The binder, a nanobody, covers a patch of a eukaryotic autophagy-related protein where a helix lies beside short stretches of strand and several loops. This surface mixes hydrophobic side chains, charged residues and backbone groups available for hydrogen bonding.

Target sequence: MSKPSYKTKHSFERRQAEYNRIREKFSDRVPVIVEKAERSDIADIDKKKYLVPGDLSVAKFLFVVRHRIRLSEDKDIFGFVHNNQSPVVASALMSSLYEEHKDEDGFLYMTYNEEKPLDN

Starting binder: DVQLVESGGGLVQPGGSLRLSCAASGFTFSDYNMGWFRQAPGKEREFIGAIFAGGDSTYYADSEQGRFTISRDNSKNTLYLQMNSLRPEDTAVYYCAKRGRYSVNIHSGKFVDYWGQGTLVTVSS

Folding the sequences together gives this model.
């Protein structure tokens, strides 16, 4: 049985309340929930909730993620939105990703996976 | 076709400086993380540093921090490596590297999409 997702562990009301509290203090930050992709063999991250600068690239954010999960130097990770369905290009800005894909609760939800998306 | 063409290599005295250029074509240069690697005779290709597309921030191998500076000019589709305080140990072929659209590993050559042909730097007393 896979580990419960952030949305499963925390009610919508709690998540939205937390978002509102964050916005009172940090109006210029992107609130992100990052989780391991379901069915991935990659290590789980120990901290799922981040407040990141909007001008941070996805590549730079995932660089932080790979360090937190202690991923070996000879491996890569890839970022996704929409429950691991939509890969995110490394050069995208976190602010742009947030505005396009933020959840109704106010958070941006991302997953990470070892499996490389197809380049088109 | 993706092309990466390095230039600016040559013979330089210890303590000297060189600026390497990498002319890029065949892709939207500003959208991609880029990197520099080098290969000394008889050794594996070694990471020097990278520059991220989105914020133009840089990251350097611990051994090269302080002497080398990576920059880019997106209007000229050109990546640069400024090398200062050169030592004989810096003698190598220097390679420009392009990462894939989704890749975030900046250390390993394993995840480089395209390599340039290389430019030789010789540091000799």
């Amino acid at each position: 049985m896979s580990k419960p997702s952030y949305k499963t562990k925390h009610s919508f009301e709690r998540r939205q309340a937390e978002y509102n509290r964050i916005r009172e203090k940090f109006s210029d930050r992107v609130p992100v929930i990052v989780e391991k992709a379901e069915r991935s063999d990659i290590a789980d991250i120990d901290k799922k909730k981040y407040l990141v600068p909007g001008d941070l690239s996805v590549a730079k954010f995932l660089f932080v993620v790979r360090h937190r999960i202690r991923l070996s130097e000879d491996k890569d990770i890839f970022g996704f939105v929409h429950n691991n369905q939509s890969p995110v290009v490394a050069s995208a800005l976190m602010s742009s990703l947030y505005e396009e894909h933020k959840d109704e609760d106010g958070f941006l939800y991302m997953t990470y996976n070892e499996e490389k998306p197809l380049d088109n | 076709d993706v092309q990466l063409v390095e230039s600016g290599g040559g013979l330089v005295q210890p303590g000297g400086s060189l600026r390497l250029s990498c002319a890029a074509s065949g892709f939207t240069f500003s959208d991609y993380n880029m990197g520099w690697f080098r290969q000394a005779p008889g050794k594996e290709r070694e990471f020097i540093g990278a520059i991220f597309a989105g914020g133009d921030s840089t990251y350097y191998a611990d051994s090269e921090q302080g002497r080398f500076t990576i920059s880019r000019d997106n209007s000229k589709n050109t990546l640069y490596l400024q090398m200062n305080s050169l030592r004989p140990e810096d003698t190598a072929v220097y390679y420009c590297a392009k990462r894939g659209r989704y890749s975030v590993n900046i250390h390993s050559g394993k995840f480089v999409d395209y390599w340039g042909q290389g430019t030789l730097v010789t540091v000799s007393s």

All structures and binding effects described here are computed, and nothing has been measured. Residues are numbered sequentially along each chain, without an antibody numbering scheme.

At the start, CDR3 supplies most of the interface. Its Tyr102 lies against target Phe78 and Pro87 to Val89, its Val104 meets target Ala59, Leu62 and Ile77, and its residues 103 to 105 hydrogen-bond to target Asp76. From CDR2, Phe52 and Tyr59 rest on the target helix. Each trial changes the best binder so far, the incumbent, and is compared with it.

## Trial 1: position 111

Phe111Glu, in CDR3, leaves predicted binding unchanged. The phenylalanine lies along target Asp74, Lys75 and Asp76, whereas the glutamate forms a salt bridge with target Lys116. With small shifts elsewhere, the new charge pair may offset the lost packing. The starting design remains the incumbent.

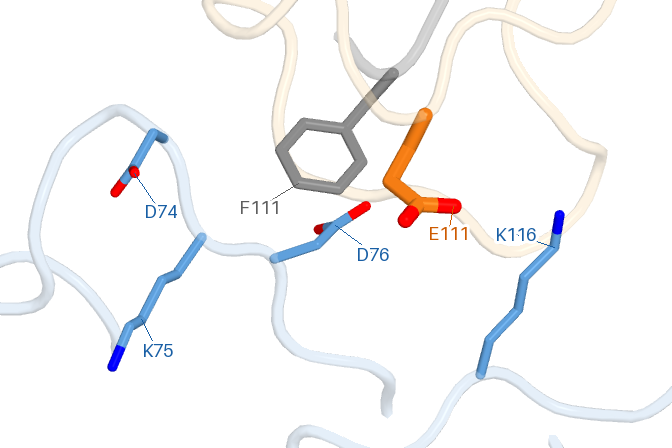
Phe111Glu near target Asp74, Lys75, Asp76 and Lys116, with the old side chain gray, the new one orange and target residues blue. Here and below, any dashes link polar atoms that lie close in one sampled model; some don't hold up in repeat predictions, and the text doesn't count them.

## Trial 2: positions 57, 103 and 106

Ser57Ile in CDR2, with Ser103Asn and Ile106Leu in CDR3, ranks about level with the incumbent and is not kept. Binder residue 57 still only grazes target Lys60, and asparagine preserves serine's hydrogen bond to target Asp76. Binder residues 106 and 107 both lose their hold on target Phe63, at no evident net cost.

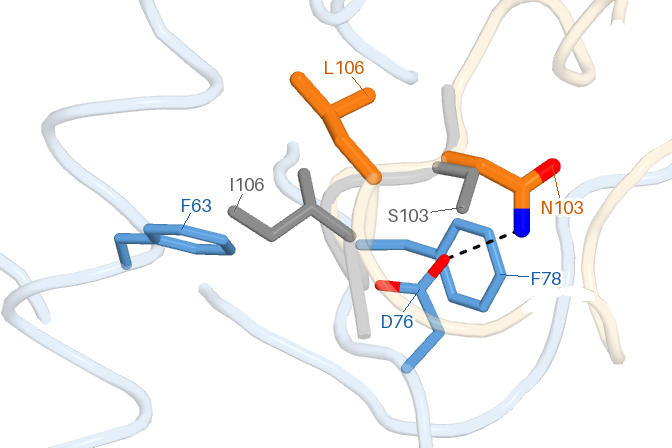
Ser103Asn and Ile106Leu with target Phe63, Asp76 and Phe78.

## Trial 3: positions 102, 107 and 110

With Tyr102Val, His107Leu and Lys110Phe, all in CDR3, computed binding goes down sharply. The variant cannot be placed reliably on the target. In the incumbent, Tyr102 spans a broad, mostly hydrophobic patch, His107 touches target Phe63, and Lys110 hardly reaches target Asp74. Loss of the tyrosine ring is a plausible cause, but the three changes are not separated.

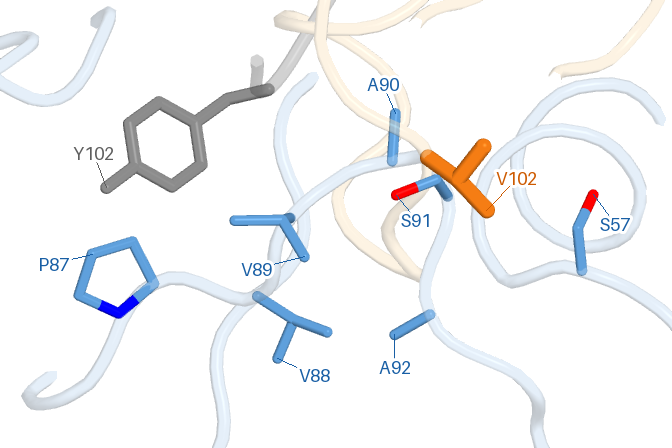
Tyr102Val, with the variant overlaid on the incumbent's pose, near target Pro87, Val88, Val89 and Ala90.

## Trial 4: position 101

Arg101Pro makes no appreciable difference to the modelled interaction, and the incumbent stays. This CDR3 residue gives up packing against target Val89 and a hydrogen bond to target Asn120, but its backbone still bonds to that of target Ala90. The main chain therefore seems to matter more here than the side chain.

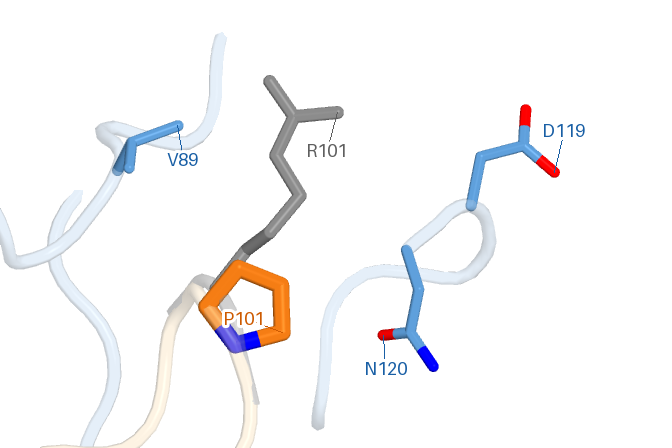
Arg101Pro beside target Val89, Asp119 and Asn120.

## Trial 5: position 102

Tyr102Pro reduces predicted binding. The tyrosine covers target Phe78, Pro87, Val88, Val89, Pro117 and Asp119, while the proline variant has no dependable binding geometry. Proline is probably too small to cover this patch, and it may also distort CDR3 by restricting the backbone.

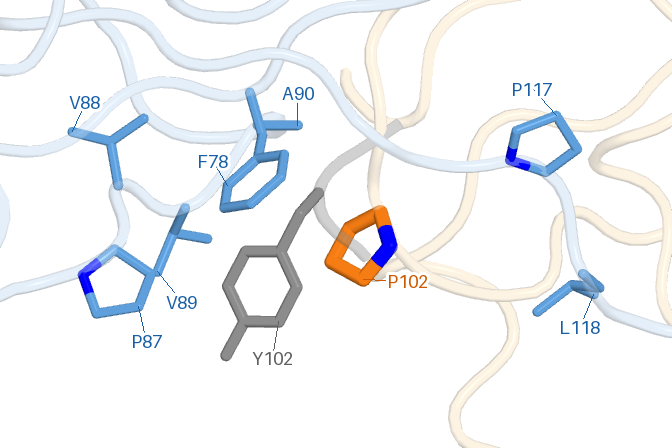
Tyr102Pro with target Phe78, Pro87, Val88, Val89 and Pro117.

## Trial 6: position 104

The modelled interaction gets weaker with Val104Tyr. This CDR3 valine nestles among target Ala59, Leu62 and Ile77 while its backbone bonds to target Asp76. The variant's placement is uncertain, but a reasonable inference is that the aromatic ring needs more room than this hydrophobic site offers.

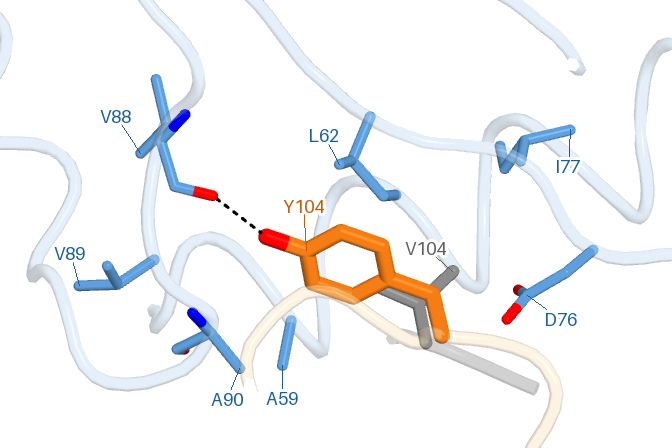
Val104Tyr among target Ala59, Leu62, Asp76 and Ile77.

## Trial 7: position 52

After Phe52Met in CDR2, computed binding holds steady, so phenylalanine stays. Its ring rests on target Ala59 and Lys60, whereas methionine only brushes Ala59. Elsewhere, binder Asp31 and His107 lose their contacts, and binder Asp113 gains a salt bridge to target Lys116, which may compensate.

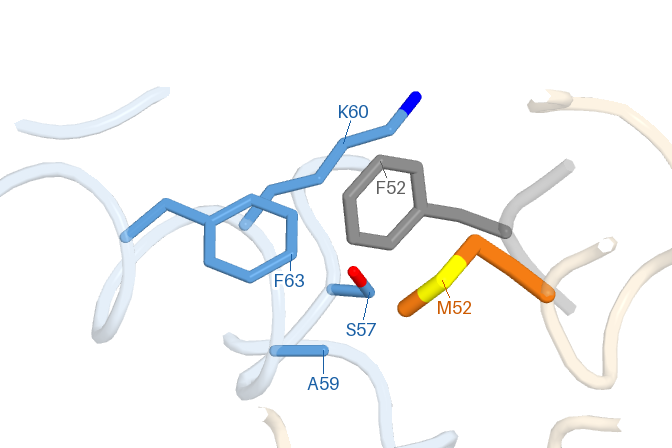
Phe52Met next to target Ser57, Ala59, Lys60 and Phe63.

## Trial 8: position 105

Asn105Thr, in CDR3, ranks about the same and is not carried forward. Threonine keeps the packing against target Arg66 and Asp76 and the bonds to target Lys75 and Asp76. It trades a hydrogen bond to the backbone of target Glu73 for new ones to Arg66 and Asp76. Either small polar residue appears to suit this charged surface.

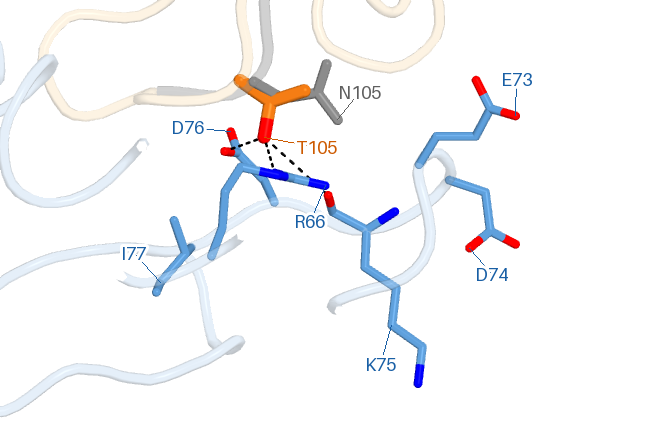
Asn105Thr with target Arg66, Glu73, Lys75 and Asp76.

## Trial 9: positions 31, 33 and 107

Asp31Ser and Asn33Thr in CDR1, together with His107Ile in CDR3, improve predicted binding, and all three enter the new incumbent. Isoleucine retains histidine's contact with target Phe63 and also reaches target Glu73. Binder residue 31 loses its backbone hydrogen bond to target Ser91, and residue 33 stays at the fringe near target Ala59. The wider packing could explain the gain, but this trial cannot assign it to one change.

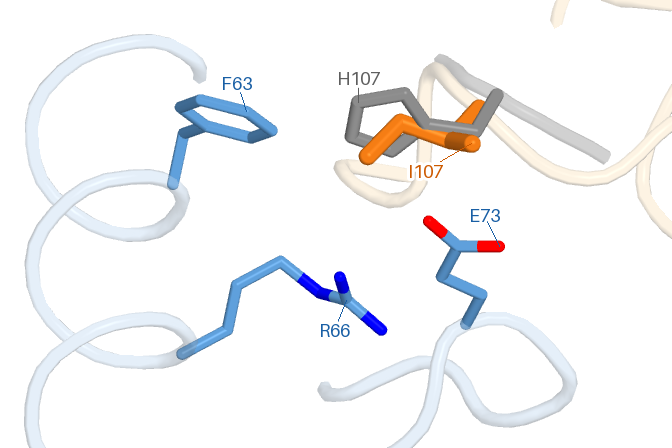
His107Ile beside target Phe63, Arg66 and Glu73.

## Trial 10: position 111

Predicted binding is unchanged by Phe111Lys, and the incumbent stands. Of target Asp74, Lys75 and Asp76, the lysine keeps contact only with Lys75, while neighbouring binder Lys110 forms a salt bridge with Asp74. Since either charge is tolerated at position 111, the aromatic ring looks dispensable.

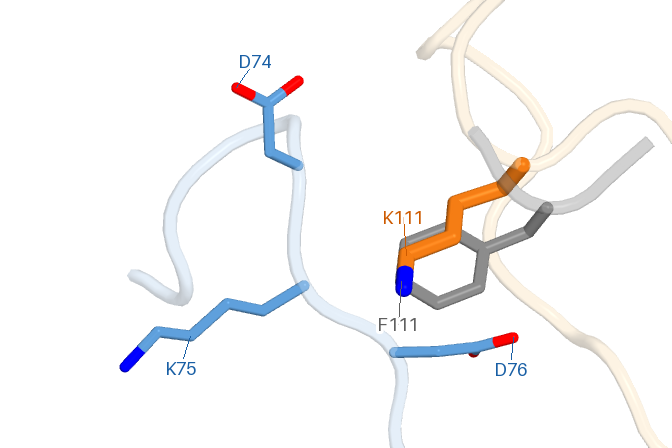
Phe111Lys alongside target Asp74, Lys75 and Asp76.

## Trial 11: positions 59, 104 and 111

The combination of Tyr59Ala, Val104Ile and Phe111Pro ranks far lower. No trustworthy arrangement of the complex emerges. The changes remove a CDR2 ring from target Phe63, add bulk beside target Leu62, and put a proline where CDR3 meets target Asp74 to Asp76. Any or all of these could be responsible.

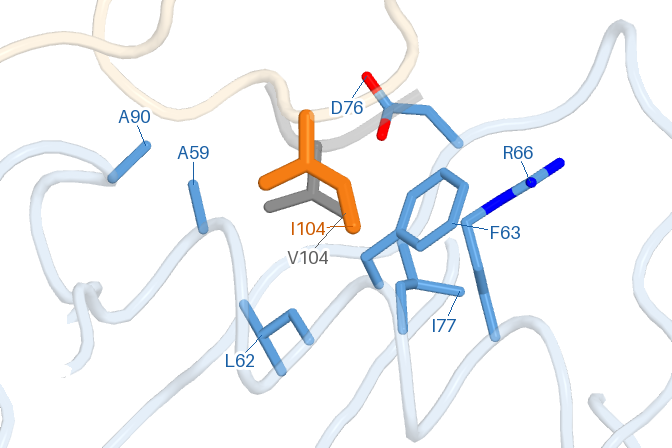
Val104Ile with target Ala59, Leu62, Asp76 and Ile77.

## Trial 12: position 52

Computed binding goes down with Phe52Ile. In this incumbent the ring contacts target Ala59, Lys60 and Phe63, and the variant has no well-defined position on the target. Methionine is tolerated in trial 7, so the problem may be shape: isoleucine branches close to the backbone and may adapt less readily to the helix surface.

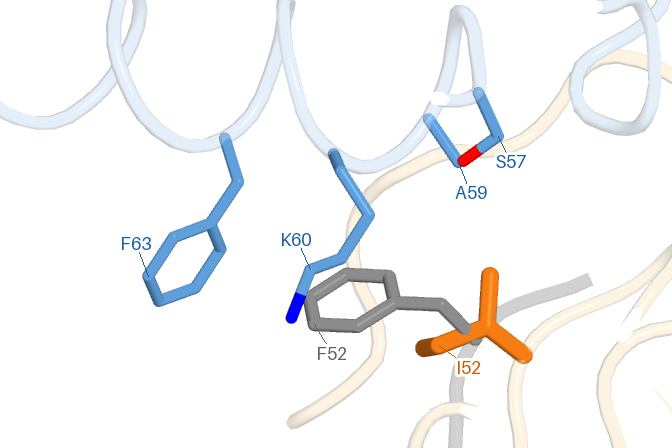
Phe52Ile near target Ser57, Ala59, Lys60 and Phe63.

## Trial 13: position 29

Phe29Ile makes the modelled interaction much stronger and joins the incumbent. Neither side chain at this CDR1 position makes lasting contact with the target, and the only new contact is between binder Ala53 and target Ala90. The change may alter how the binder's loops settle, but the contacts alone do not explain so large a gain.

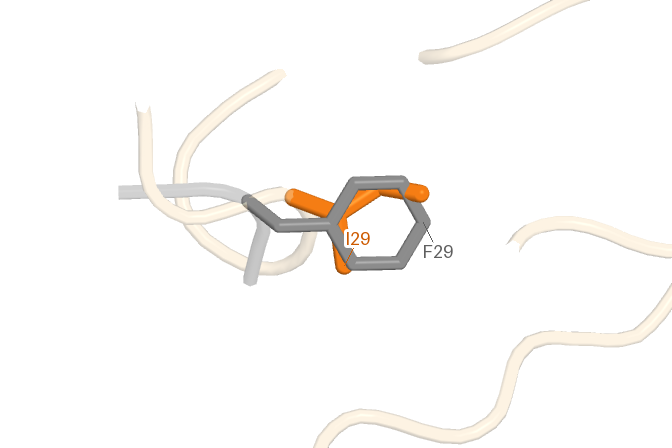
Phe29Ile, with no target residue near enough to be drawn.

## Trial 14: position 31

Ser31Asp restores the starting residue with no clear effect on computed binding, so serine stays. Both residues only skim target Ser91. This suggests that the gain in trial 9 owes little to position 31, although the binder now also carries Ile29.

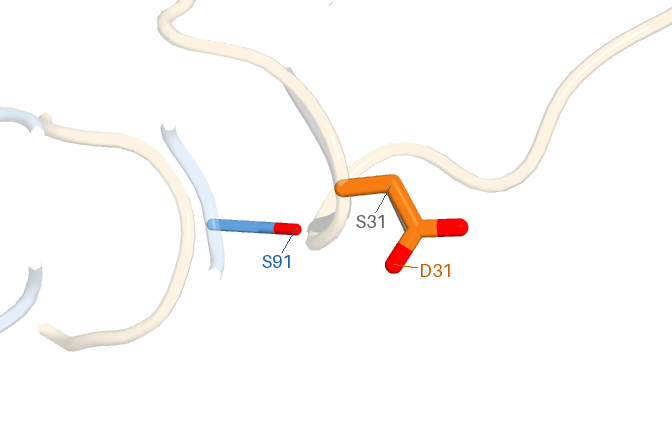
Ser31Asp beside target Ser91.

## Trial 15: positions 31, 101 and 102

Together, Ser31Asn, Arg101Gly and Tyr102Trp reduce predicted binding. Binder residue 31 remains marginal, and tryptophan covers the same target residues as tyrosine. Glycine keeps the backbone bond to target Ala90 but loses the packing on target Val89. Proline loses that packing without penalty in trial 4, so glycine's flexibility or tryptophan's bulk may be the cause; the contacts do not settle it.

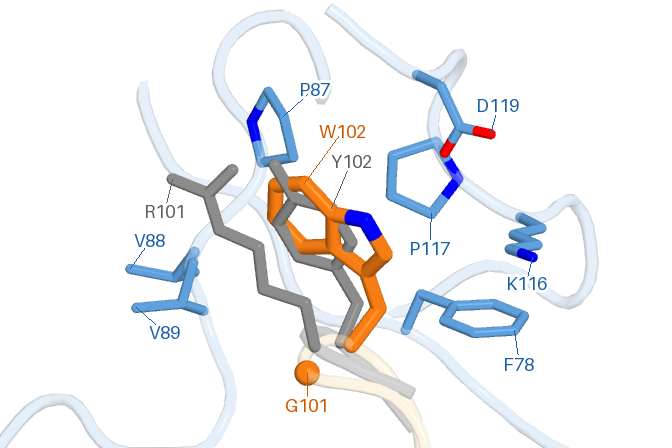
Tyr102Trp and Arg101Gly with target Phe78, Pro87, Val88, Val89 and Pro117.

## Trial 16: position 106

Ile106Pro ranks higher and becomes part of the incumbent. Proline sits against target Phe63 as isoleucine does. Elsewhere, binder Ser57 now meets target Lys60, and binder Asp113 is no longer close to the like charge of target Asp119. Proline may hold CDR3 in a suitable conformation while still offering a nonpolar face to the target's ring.

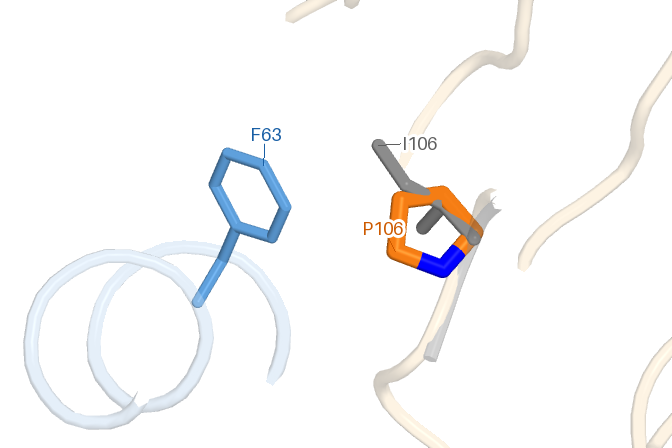
Ile106Pro next to target Phe63.

## Trial 17: positions 33, 53 and 109

With Thr33Ser, Ala53Gly and Gly109Ala, one in each CDR, the modelled interaction gets weaker. Binder residue 53 keeps its backbone hydrogen bond to target Ser57, but without its methyl group it no longer contacts target Ala90 and Ser91. Binder residue 33 stays peripheral, residue 109 has no stable contact, and Ser31 gains a backbone bond to target Ser91. The lost packing is a likely contributor, though it is not tested alone.

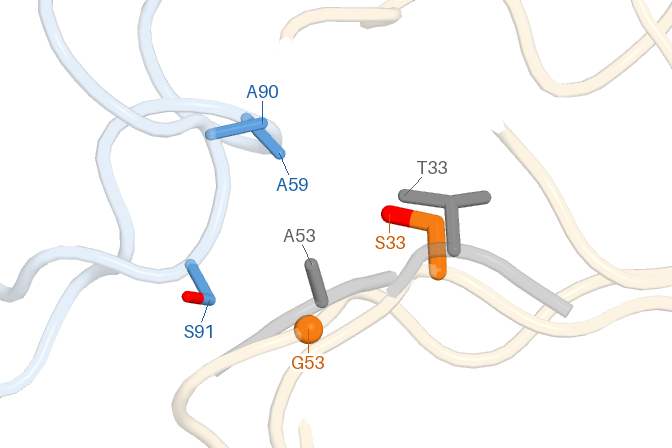
Ala53Gly and Thr33Ser near target Ala59, Ala90 and Ser91.

## Trial 18: position 104

Val104Arg sends computed binding down steeply. Arginine keeps the contacts with target Ala59, Leu62 and Asp76, loses Ile77, and reaches target Ala90 and the backbone of Val88. These additions probably cannot repay the cost of fitting a long, charged side chain into a hydrophobic site. As with tyrosine, a larger residue fares worse than valine.

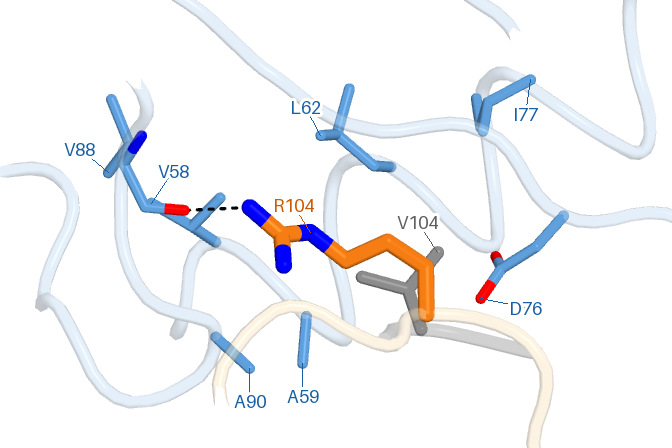
Val104Arg among target Ala59, Leu62, Asp76, Ile77, Val88 and Ala90.

## The final design and what the predictions favor

The best design overall is the incumbent from trial 16. It carries Phe29Ile, Asp31Ser, Asn33Thr, Ile106Pro and His107Ile, ranks far higher than the start, and has a confidently predicted interface.

Final binder: DVQLVESGGGLVQPGGSLRLSCAASGFTISSYTMGWFRQAPGKEREFIGAIFAGGDSTYYADSEQGRFTISRDNSKNTLYLQMNSLRPEDTAVYYCAKRGRYSVNPISGKFVDYWGQGTLVTVSS

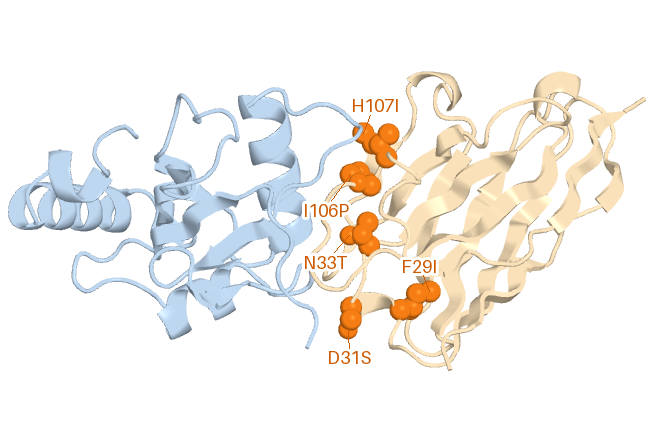
The whole final complex, with the target pale blue, the binder pale orange and side chains that differ from the start as orange spheres.

The predictions favor a CDR3 that combines fitted hydrophobic side chains with hydrogen bonds. Tyrosine at binder position 102 covers the patch around target Phe78 and Val89, and a compact valine at 104 fits among target Ala59, Leu62 and Ile77. Small polar residues at binder positions 103 and 105 bond to target Asp76, while the backbone of 101 pairs with target Ala90.

Around target Phe63, the favored binder presents Phe52, Tyr59 and Pro106, with Ile107 reaching target Glu73 and Ala53 resting on target Ala90 and Ser91. Isoleucine is strongly preferred to phenylalanine at binder position 29, apparently through an indirect effect. Binder positions 31 and 111 are more permissive, and the new salt bridges bring no net predicted gain.

The single changes to avoid in the binder are a bulky or charged residue at 104, proline at 102 and isoleucine at 52. Valine or tryptophan at 102, isoleucine at 104, alanine at 59, proline at 111 and glycine at 53 or 101 also warrant caution, although each ranks lower only in company with other changes.